The target is a response regulator from Leptolyngbyaceae, possibly a single domain of it.

Target sequence: MYKIAVLDDDETWNVAAKRFFSRQGFEVKTFTSPSDFLAEAEQFNLALIDFYLSSSREAPSDLNGYAIIRNLKHSLEKCPILVLVSAFVDMESARLFPEADFFLVKDIGLDIISQRARELIESRQNPLEFQPMPLMNQI

Starting minibinder: PSAAEILRYYARNPRIRERIHVFGFAISEGRLDFDEAVRLFRKAMSPEEAELVVRAIFEAVREARQ

Co-folded model of the target and the binder:
């Protein structure tokens, strides 16, 4: 069972994502606190990390989702797939965040997001036998 | 008005606030130049407003580096 983390200060989104991904067979844990997520980060196969986290009372004021991704890429021995997520900017922006493994816009829908998450996890485990088509490559 | 005042005014709209935050970070990292930033902001506001906001972002980034 693949483990997915969701780091997002939008609790409504977190509830919907947890419900939907759990129905798709994922083990899901949601976080609104960056520090709580960072403490558990290595246990996940994939993390969906929202860029805009400044409304969290526990987050440092200069901390954003991409800064978290860069830190994890350089500090973890066993790093989850790190997906940067946004509600209000489009897929064209993906090139601005090269250290994220993938970039997603929330409005593509939870069904597409869950499909992409599974493809990304399976491609990392079996790169020669499974080739997902990242959304940014489907113009 | 100052760069900070301009940005505070436009950040009242959460869609614009996220654009300021995301693209402001990219500008501060040297990944997004002025013309590209204006083009991206024009998706959410008038050309005149986009130029005003982007100019304010570049000013705020320059001031923060001092």
């Amino acid at each position: 069972m693949y483990k997915i983390a969701v780091l997002d200060d939008d609790e409504t989104w977190n509830v919907a994502a947890k419900r939907f991904f759990s129905r798709q067979g994922f083990e899901v844990k949601t976080f609104t606190s960056p520090s709580d997520f960072l403490a558990e980060a290595e246990q996940f196969n994939l993390a969906l990390i929202d860029f805009y986290l400044s409304s969290s009372r526990e987050a440092p004021s200069d901390l954003n989702g991409y800064a978290i991704i860069r830190n994890l890429k350089h500090s973890l021995e066993k790093c989850p797939i790190l997906v940067l997520v946004s509600a209000f900017v489009d897929m064209e922006s993906a090139r601005l965040f090269p250290e994220a493994d993938f970039f997603l816009v929330k409005d593509i829908g939870l069904d597409i997001i869950s499909q992409r998450a599974r493809e990304l996890i399976e491609s990392r485990q079996n790169p020669l036998e499974f080739q997902p088509m990242p959304l940014m490559n489907q113009i | 008005p100052s760069a900070a005042e301009i940005l505070r005014y436009y950040a009242r709209n959460p869609r614009i606030r996220e654009r300021i935050h995301v693209f402001g970070f990219a500008i501060s990292e040297g990944r997004l130049d002025f013309d590209e930033a204006v083009r991206l902001f024009r998706k959410a506001m008038s050309p005149e407003e986009a130029e005003l906001v982007v100019r304010a972002i570049f000013e705020a980034v320059r001031e923060a580096r001092q």

All structures and outcomes here come from computation, and none from experiment.

## Mutant 1: positions 23 and 26

What is the predicted verdict on p.Phe23Val with p.Ala26Ile: tighter, looser or the same binding?

Result: Looser, so the starting design remains the parent. Both mutations lie in the binder's second helix. Phe23 rests against target Val89 and Leu96, whereas the shorter valine makes no lasting contact. Ile26 touches Leu96, as alanine does, and binder Arg19 replaces Arg15 against target Phe88. Losing the ring is a plausible cause, but the two mutations cannot be separated.

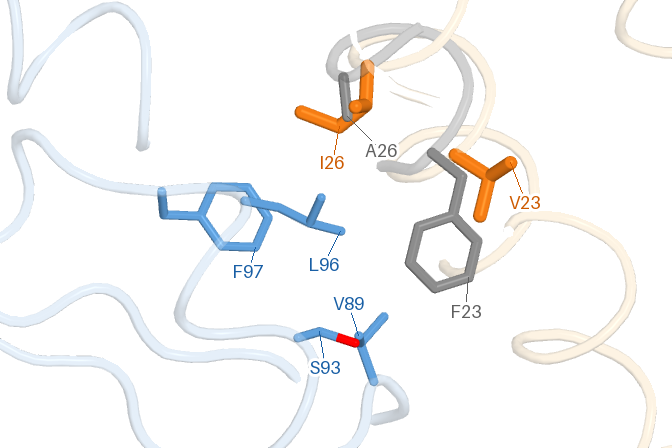
Binder mutations p.Phe23Val and p.Ala26Ile, with old side chains in gray, new ones in orange, and target Val89, Ser93, Leu96 and Phe97 in blue. Only one of the repeated predictions is pictured each time, with dashes for its possible hydrogen bonds; the description keeps to bonds found in a majority of the models.

## Mutant 2: position 39

Could p.Arg39Tyr give the binder a tighter hold on the target?

Result: No, a looser hold is predicted. Arg39, in the binder's third helix, forms a salt bridge with target Glu92 while sitting near the like-charged target Arg95. With tyrosine, the complex cannot be modelled reliably. The attraction probably matters more than the repulsion, so arginine stays.

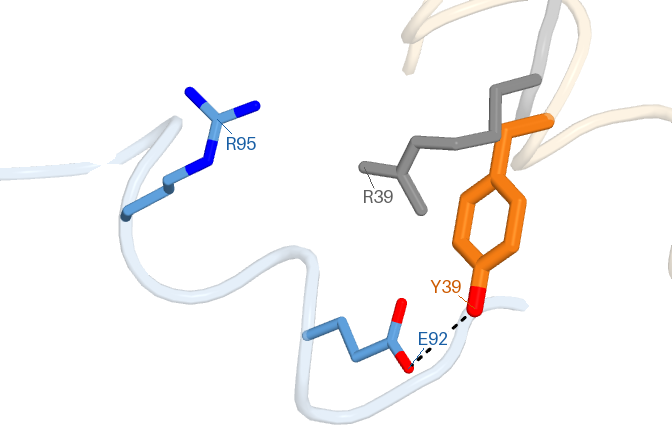
The p.Arg39Tyr site with target Glu92 and Arg95.

## Mutant 3: position 23

Could p.Phe23Asn weaken the interaction with the target?

Result: Yes, the prediction is that it does. The parent's ring lies on target Val89 and Leu96, while the mutant has no convincing placement. A small polar amide is likely poor cover for these hydrophobic side chains, and the mutation is dropped.

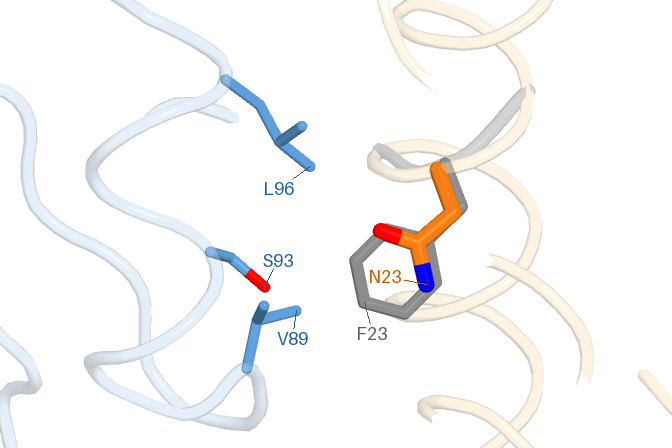
The p.Phe23Asn site with target Val89, Ser93 and Leu96.

## Mutant 4: position 31

How does predicted binding shift, if at all, with p.Arg31Leu?

Result: It shifts downward, and the parent is unchanged. Arg31, in the binder loop after the second helix, leans on target Leu96 and Pro98 but also approaches the positive target Arg70. Leucine removes that like charge, yet leaves the binding geometry uncertain. Arginine's reach or polar tip may be worth more than the repulsion costs.

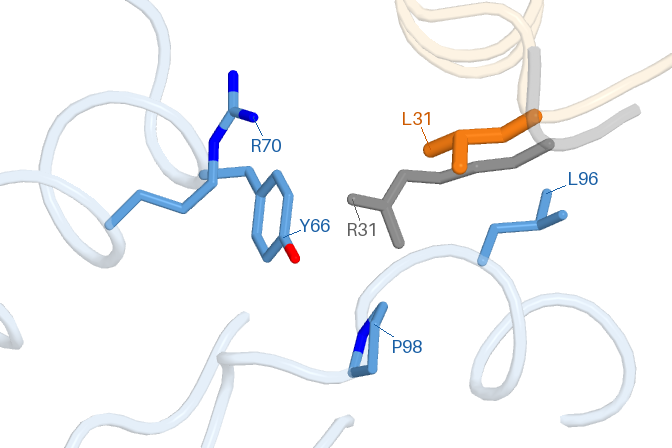
The p.Arg31Leu site with target Tyr66, Arg70, Leu96 and Pro98.

## Mutant 5: position 32

Would the p.Leu32Asp mutant be expected to bind better or worse than the parent?

Result: Far worse. Leu32, in the same binder loop, nestles against target Leu96, and aspartate gives no dependable model of the complex. A charge is probably costly beside this hydrophobic surface, and could also unsettle the binder's own packing. Leucine stays.

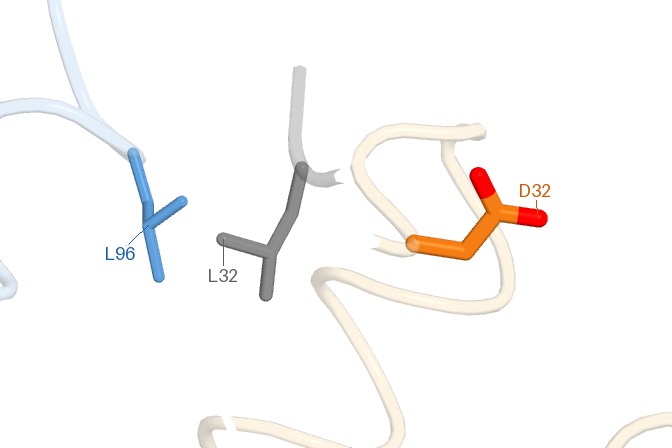
The p.Leu32Asp site with target Leu96.

## Mutant 6: position 26

What is the computed verdict on p.Ala26Val: tighter, looser or the same?

Result: Tighter, and this mutant becomes the parent. Binder Ala26 reaches only target Leu96, while valine reaches Phe97 too, apparently filling spare room on the hydrophobic patch. Elsewhere, binder Lys43 now packs against target Asp90, and binder Arg31 is no longer close to target Arg70.

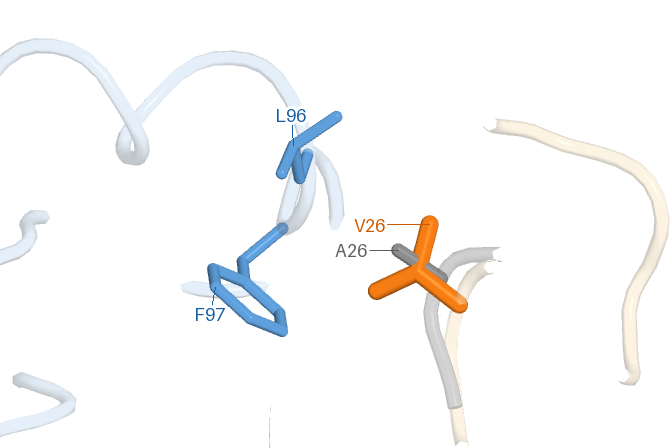
The p.Ala26Val site with target Leu96 and Phe97.

## Mutant 7: position 40

Could p.Leu40Lys tighten the binder's hold?

Result: No, the predicted hold is much looser, so leucine is kept. Leu40, in the binder's third helix, only grazes target Glu92, Ser93 and Leu96. Lysine brushes Asp90 and Ser93 without forming a salt bridge, and binder Glu18 gains packing and a hydrogen bond to the backbone of target Ala87. These contacts do not explain so large a loss, though leucine may help hold the binder's helices together.

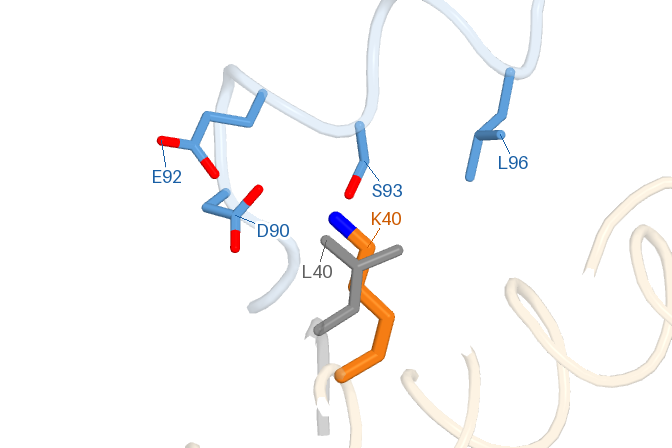
The p.Leu40Lys site with target Asp90, Glu92, Ser93 and Leu96.

## Mutant 8: positions 25 and 32

Could p.Phe25Trp with p.Leu32Phe weaken the interaction?

Result: Yes, it is expected to weaken it greatly. In the parent, Phe25 on the second helix sits against target Phe51 and Tyr66, while Leu32 only skims target Arg95 and Leu96. The mutant cannot be positioned with confidence. Either larger side chain might crowd its surroundings, and neither is carried forward.

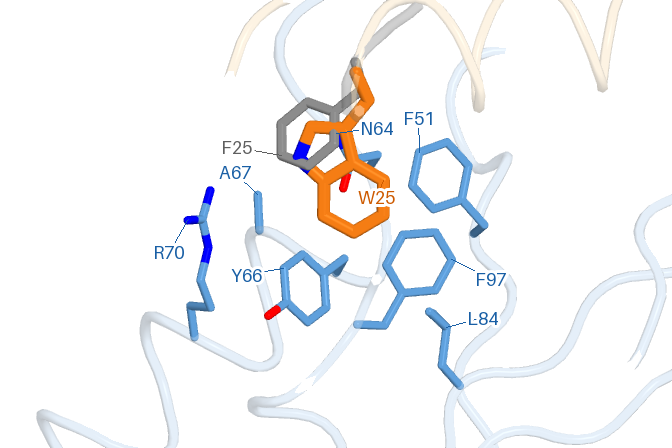
The p.Phe25Trp mutation overlaid on the parent's pose, with target residues including Phe51, Tyr66, Arg70 and Phe97.

## Mutant 9: position 18

Which way does computed binding move, if at all, with p.Glu18Val?

Result: Upward, making this the new parent. Glu18, in the binder's second helix, hydrogen-bonds to target Ser86 and touches Phe88, but brings its negative charge close to target Asp50. Valine gives up the hydrogen bond and packs against both Tyr52 and Phe88. Binder Arg19 also gains a hydrogen bond to the Phe88 backbone. Less repulsion and better contact with the rings probably outweigh the lost bond.

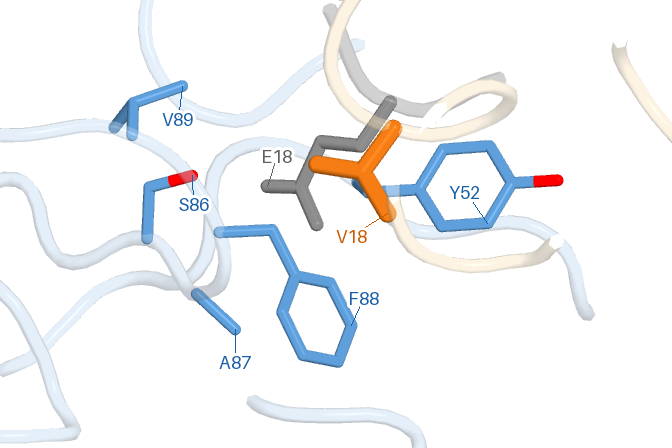
The p.Glu18Val site with target Tyr52, Ser86, Ala87, Phe88 and Val89.

## Mutant 10: positions 25 and 43

Would p.Phe25Leu with p.Lys43Glu bind better or worse than the parent?

Result: Far worse, by prediction, and both are discarded. Binder Phe25 contacts target Phe51, Asn64 and Tyr66, and Lys43 in the third helix forms salt bridges with target Asp90 and Glu92. No trustworthy complex emerges for the mutant. It loses a ring and puts an acid where two target acids lie, and either change could be responsible.

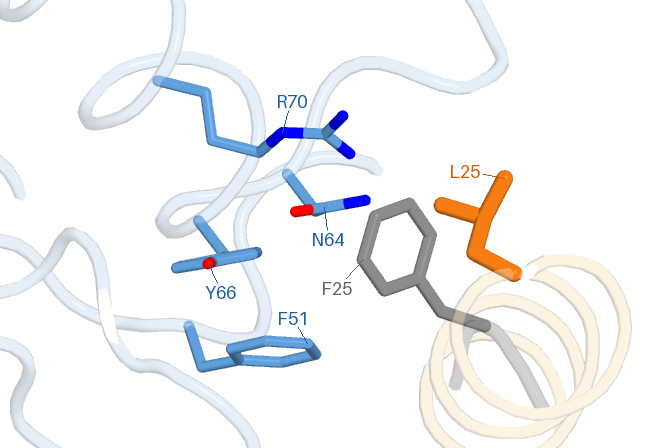
The p.Phe25Leu site with target Phe51, Asn64, Tyr66 and Arg70.

## Mutant 11: positions 23 and 25

What is the predicted verdict on p.Phe23Tyr with p.Phe25Tyr: tighter, looser or the same?

Result: Tighter, and both pass into the new parent. Binder Tyr23 keeps the packing on target Val89 and Leu96 and adds a hydrogen bond to Ser93. Binder Tyr25 stays against target Phe51 and Tyr66, loses touch with Asn64 and hydrogen-bonds to Arg70. Tyrosine seems to suit hydrophobic sites with a polar partner at the rim, although each mutation's share is unknown.

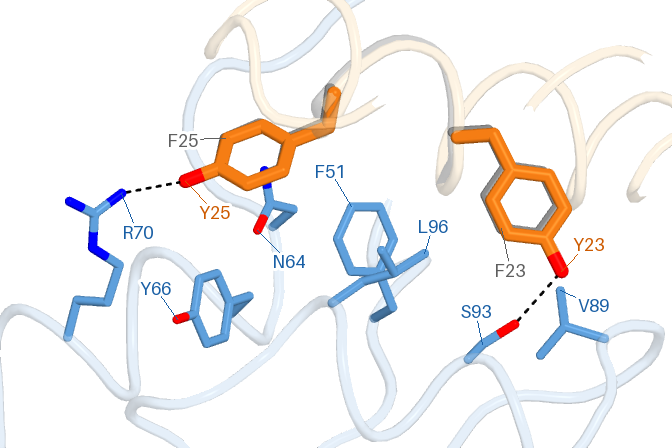
The p.Phe23Tyr and p.Phe25Tyr sites with target Phe51, Tyr66, Arg70, Val89, Ser93 and Leu96.

## Mutant 12: positions 31 and 36

Could p.Arg31Ile with p.Glu36Ser give a tighter hold?

Result: No, the computed hold is far looser, and the parent stands. Binder Arg31 now hydrogen-bonds to the backbone of target Leu96, while Glu36 in the third helix has no consistent partner on the target. The mutant's placement is unreliable. The earlier p.Arg31Leu result casts suspicion on position 31, but serine could also contribute.

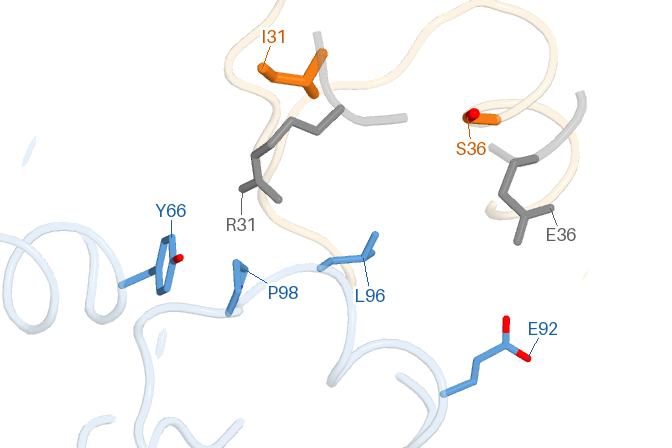
The p.Arg31Ile and p.Glu36Ser mutations overlaid on the parent's pose, with target Tyr66, Glu92, Leu96 and Pro98.

## Mutant 13: position 31

Could p.Arg31Phe weaken the interaction?

Result: Yes, a severe weakening is predicted, with no credible binding arrangement. A phenyl ring cannot donate a hydrogen bond to the backbone of target Leu96 as arginine can. All the hydrophobic replacements tried here fare poorly, suggesting a need for a long, polar side chain. Arginine stays.

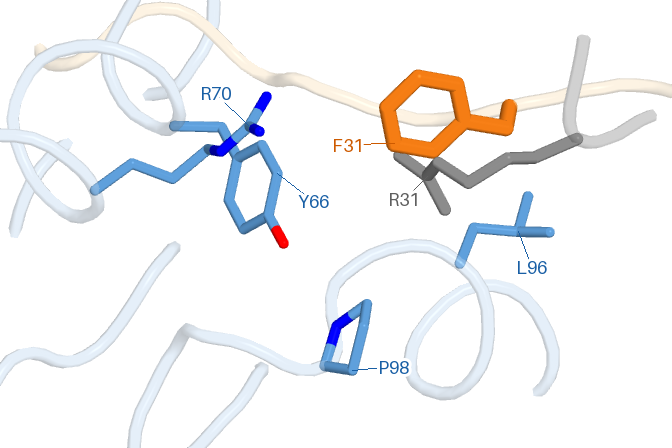
The p.Arg31Phe mutation overlaid on the parent's pose, with target Tyr66, Arg70, Leu96 and Pro98.

## Mutant 14: position 17

How does modelled binding shift, if at all, with p.Arg17Pro?

Result: It shifts sharply downward, so the mutation is dropped. Binder Arg17 both lies against target Tyr52 and hydrogen-bonds to it, whereas the proline mutant has no well-defined position on the target. Proline lacks arginine's reach and hydrogen-bond donors, and may also distort the second helix.

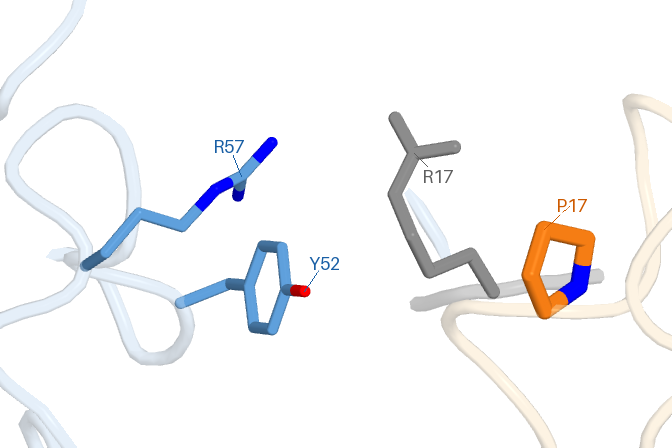
The p.Arg17Pro site with target Tyr52 and Arg57.

## Mutant 15: position 15

Would p.Arg15Val be expected to bind better or worse than the parent?

Result: Neither; it is about the same, and the parent is retained. At this spot early in the binder's second helix, arginine and valine both pack against target Phe88. The contact appears to need only some hydrocarbon surface, with little role for the charge.

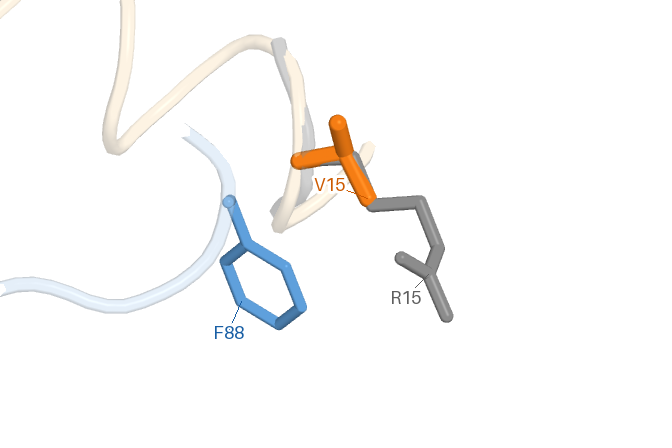
The p.Arg15Val site with target Phe88.

## Mutant 16: position 18

What is the computed verdict on p.Val18Asp: tighter, looser or the same?

Result: Much looser, so valine stays. Aspartate still touches target Phe88 but loses Tyr52. The hydrogen bonds from binder Arg17 to Tyr52 and from binder Arg19 to the Phe88 backbone disappear, as does binder Leu40's contact with target Glu92. Binder Tyr25 picks up target Asn64. Together with the earlier glutamate, this suggests that an acid fits poorly among these rings.

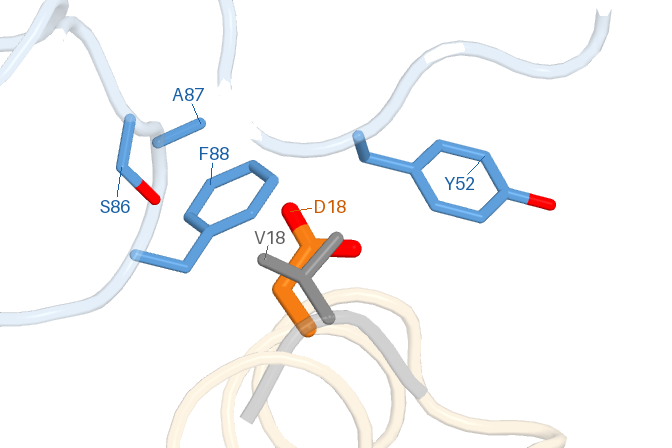
The p.Val18Asp site with target Tyr52, Ser86, Ala87 and Phe88.

## Mutant 17: position 23

Could p.Tyr23His give the binder a tighter hold?

Result: No, a far looser hold is predicted, and tyrosine stays. Binder Tyr23 covers target Val89 and Leu96 and hydrogen-bonds to Ser93, while histidine yields no reliable complex. Its smaller, more polar ring probably cannot do both jobs, in line with the poor showing of asparagine.

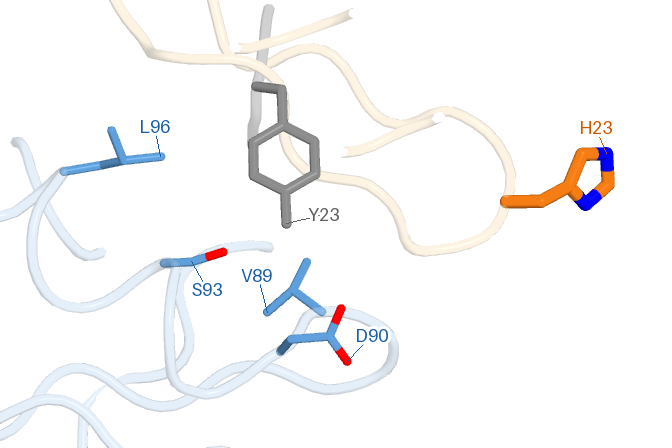
The p.Tyr23His mutation overlaid on the parent's pose, with target Val89, Asp90, Ser93 and Leu96.

## What the predictions favor

The best design is mutant 11, which carries p.Glu18Val, p.Phe23Tyr, p.Phe25Tyr and p.Ala26Val. Its interface is modelled with confidence, and it is predicted to bind far better than the starting design.

Final sequence: PSAAEILRYYARNPRIRVRIHVYGYVISEGRLDFDEAVRLFRKAMSPEEAELVVRAIFEAVREARQ

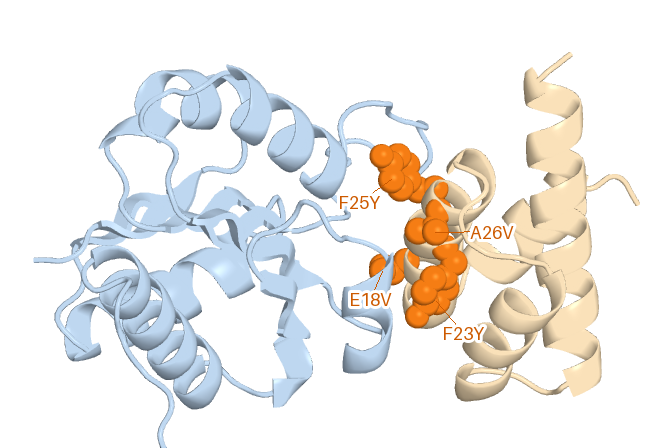
The whole final complex, with the target in pale blue, the binder in pale orange and the side chains that differ from the start as orange spheres.

The binder's second helix carries most of the interface. The predictions favor valine at 18 against target Tyr52 and Phe88, and at 26 against Leu96 and Phe97, with binder Val22 between them on target Phe51, Val89 and Phe97. At 23 and 25 they favor tyrosines, tested as a pair, which cover hydrophobic surface while hydrogen-bonding to target Ser93 and Arg70. Position 15 accepts arginine or valine.

Polar partners surround this core. The models favor keeping binder Arg17 at target Tyr52, Arg31 at the Leu96 backbone, and Arg39 and Lys43 facing the acidic Asp90 and Glu92 patch. Binder Arg19 and Glu29, never mutated, add salt bridges to target Asp90 and Arg70, respectively.

The predictions argue against acids at binder positions 18 and 32, lysine at 40, proline at 17, smaller polar residues at 23, tyrosine at 39 and hydrophobic replacements at 31. Tryptophan or leucine at 25 and glutamate at 43 also warrant caution, though each was tried only alongside another mutation.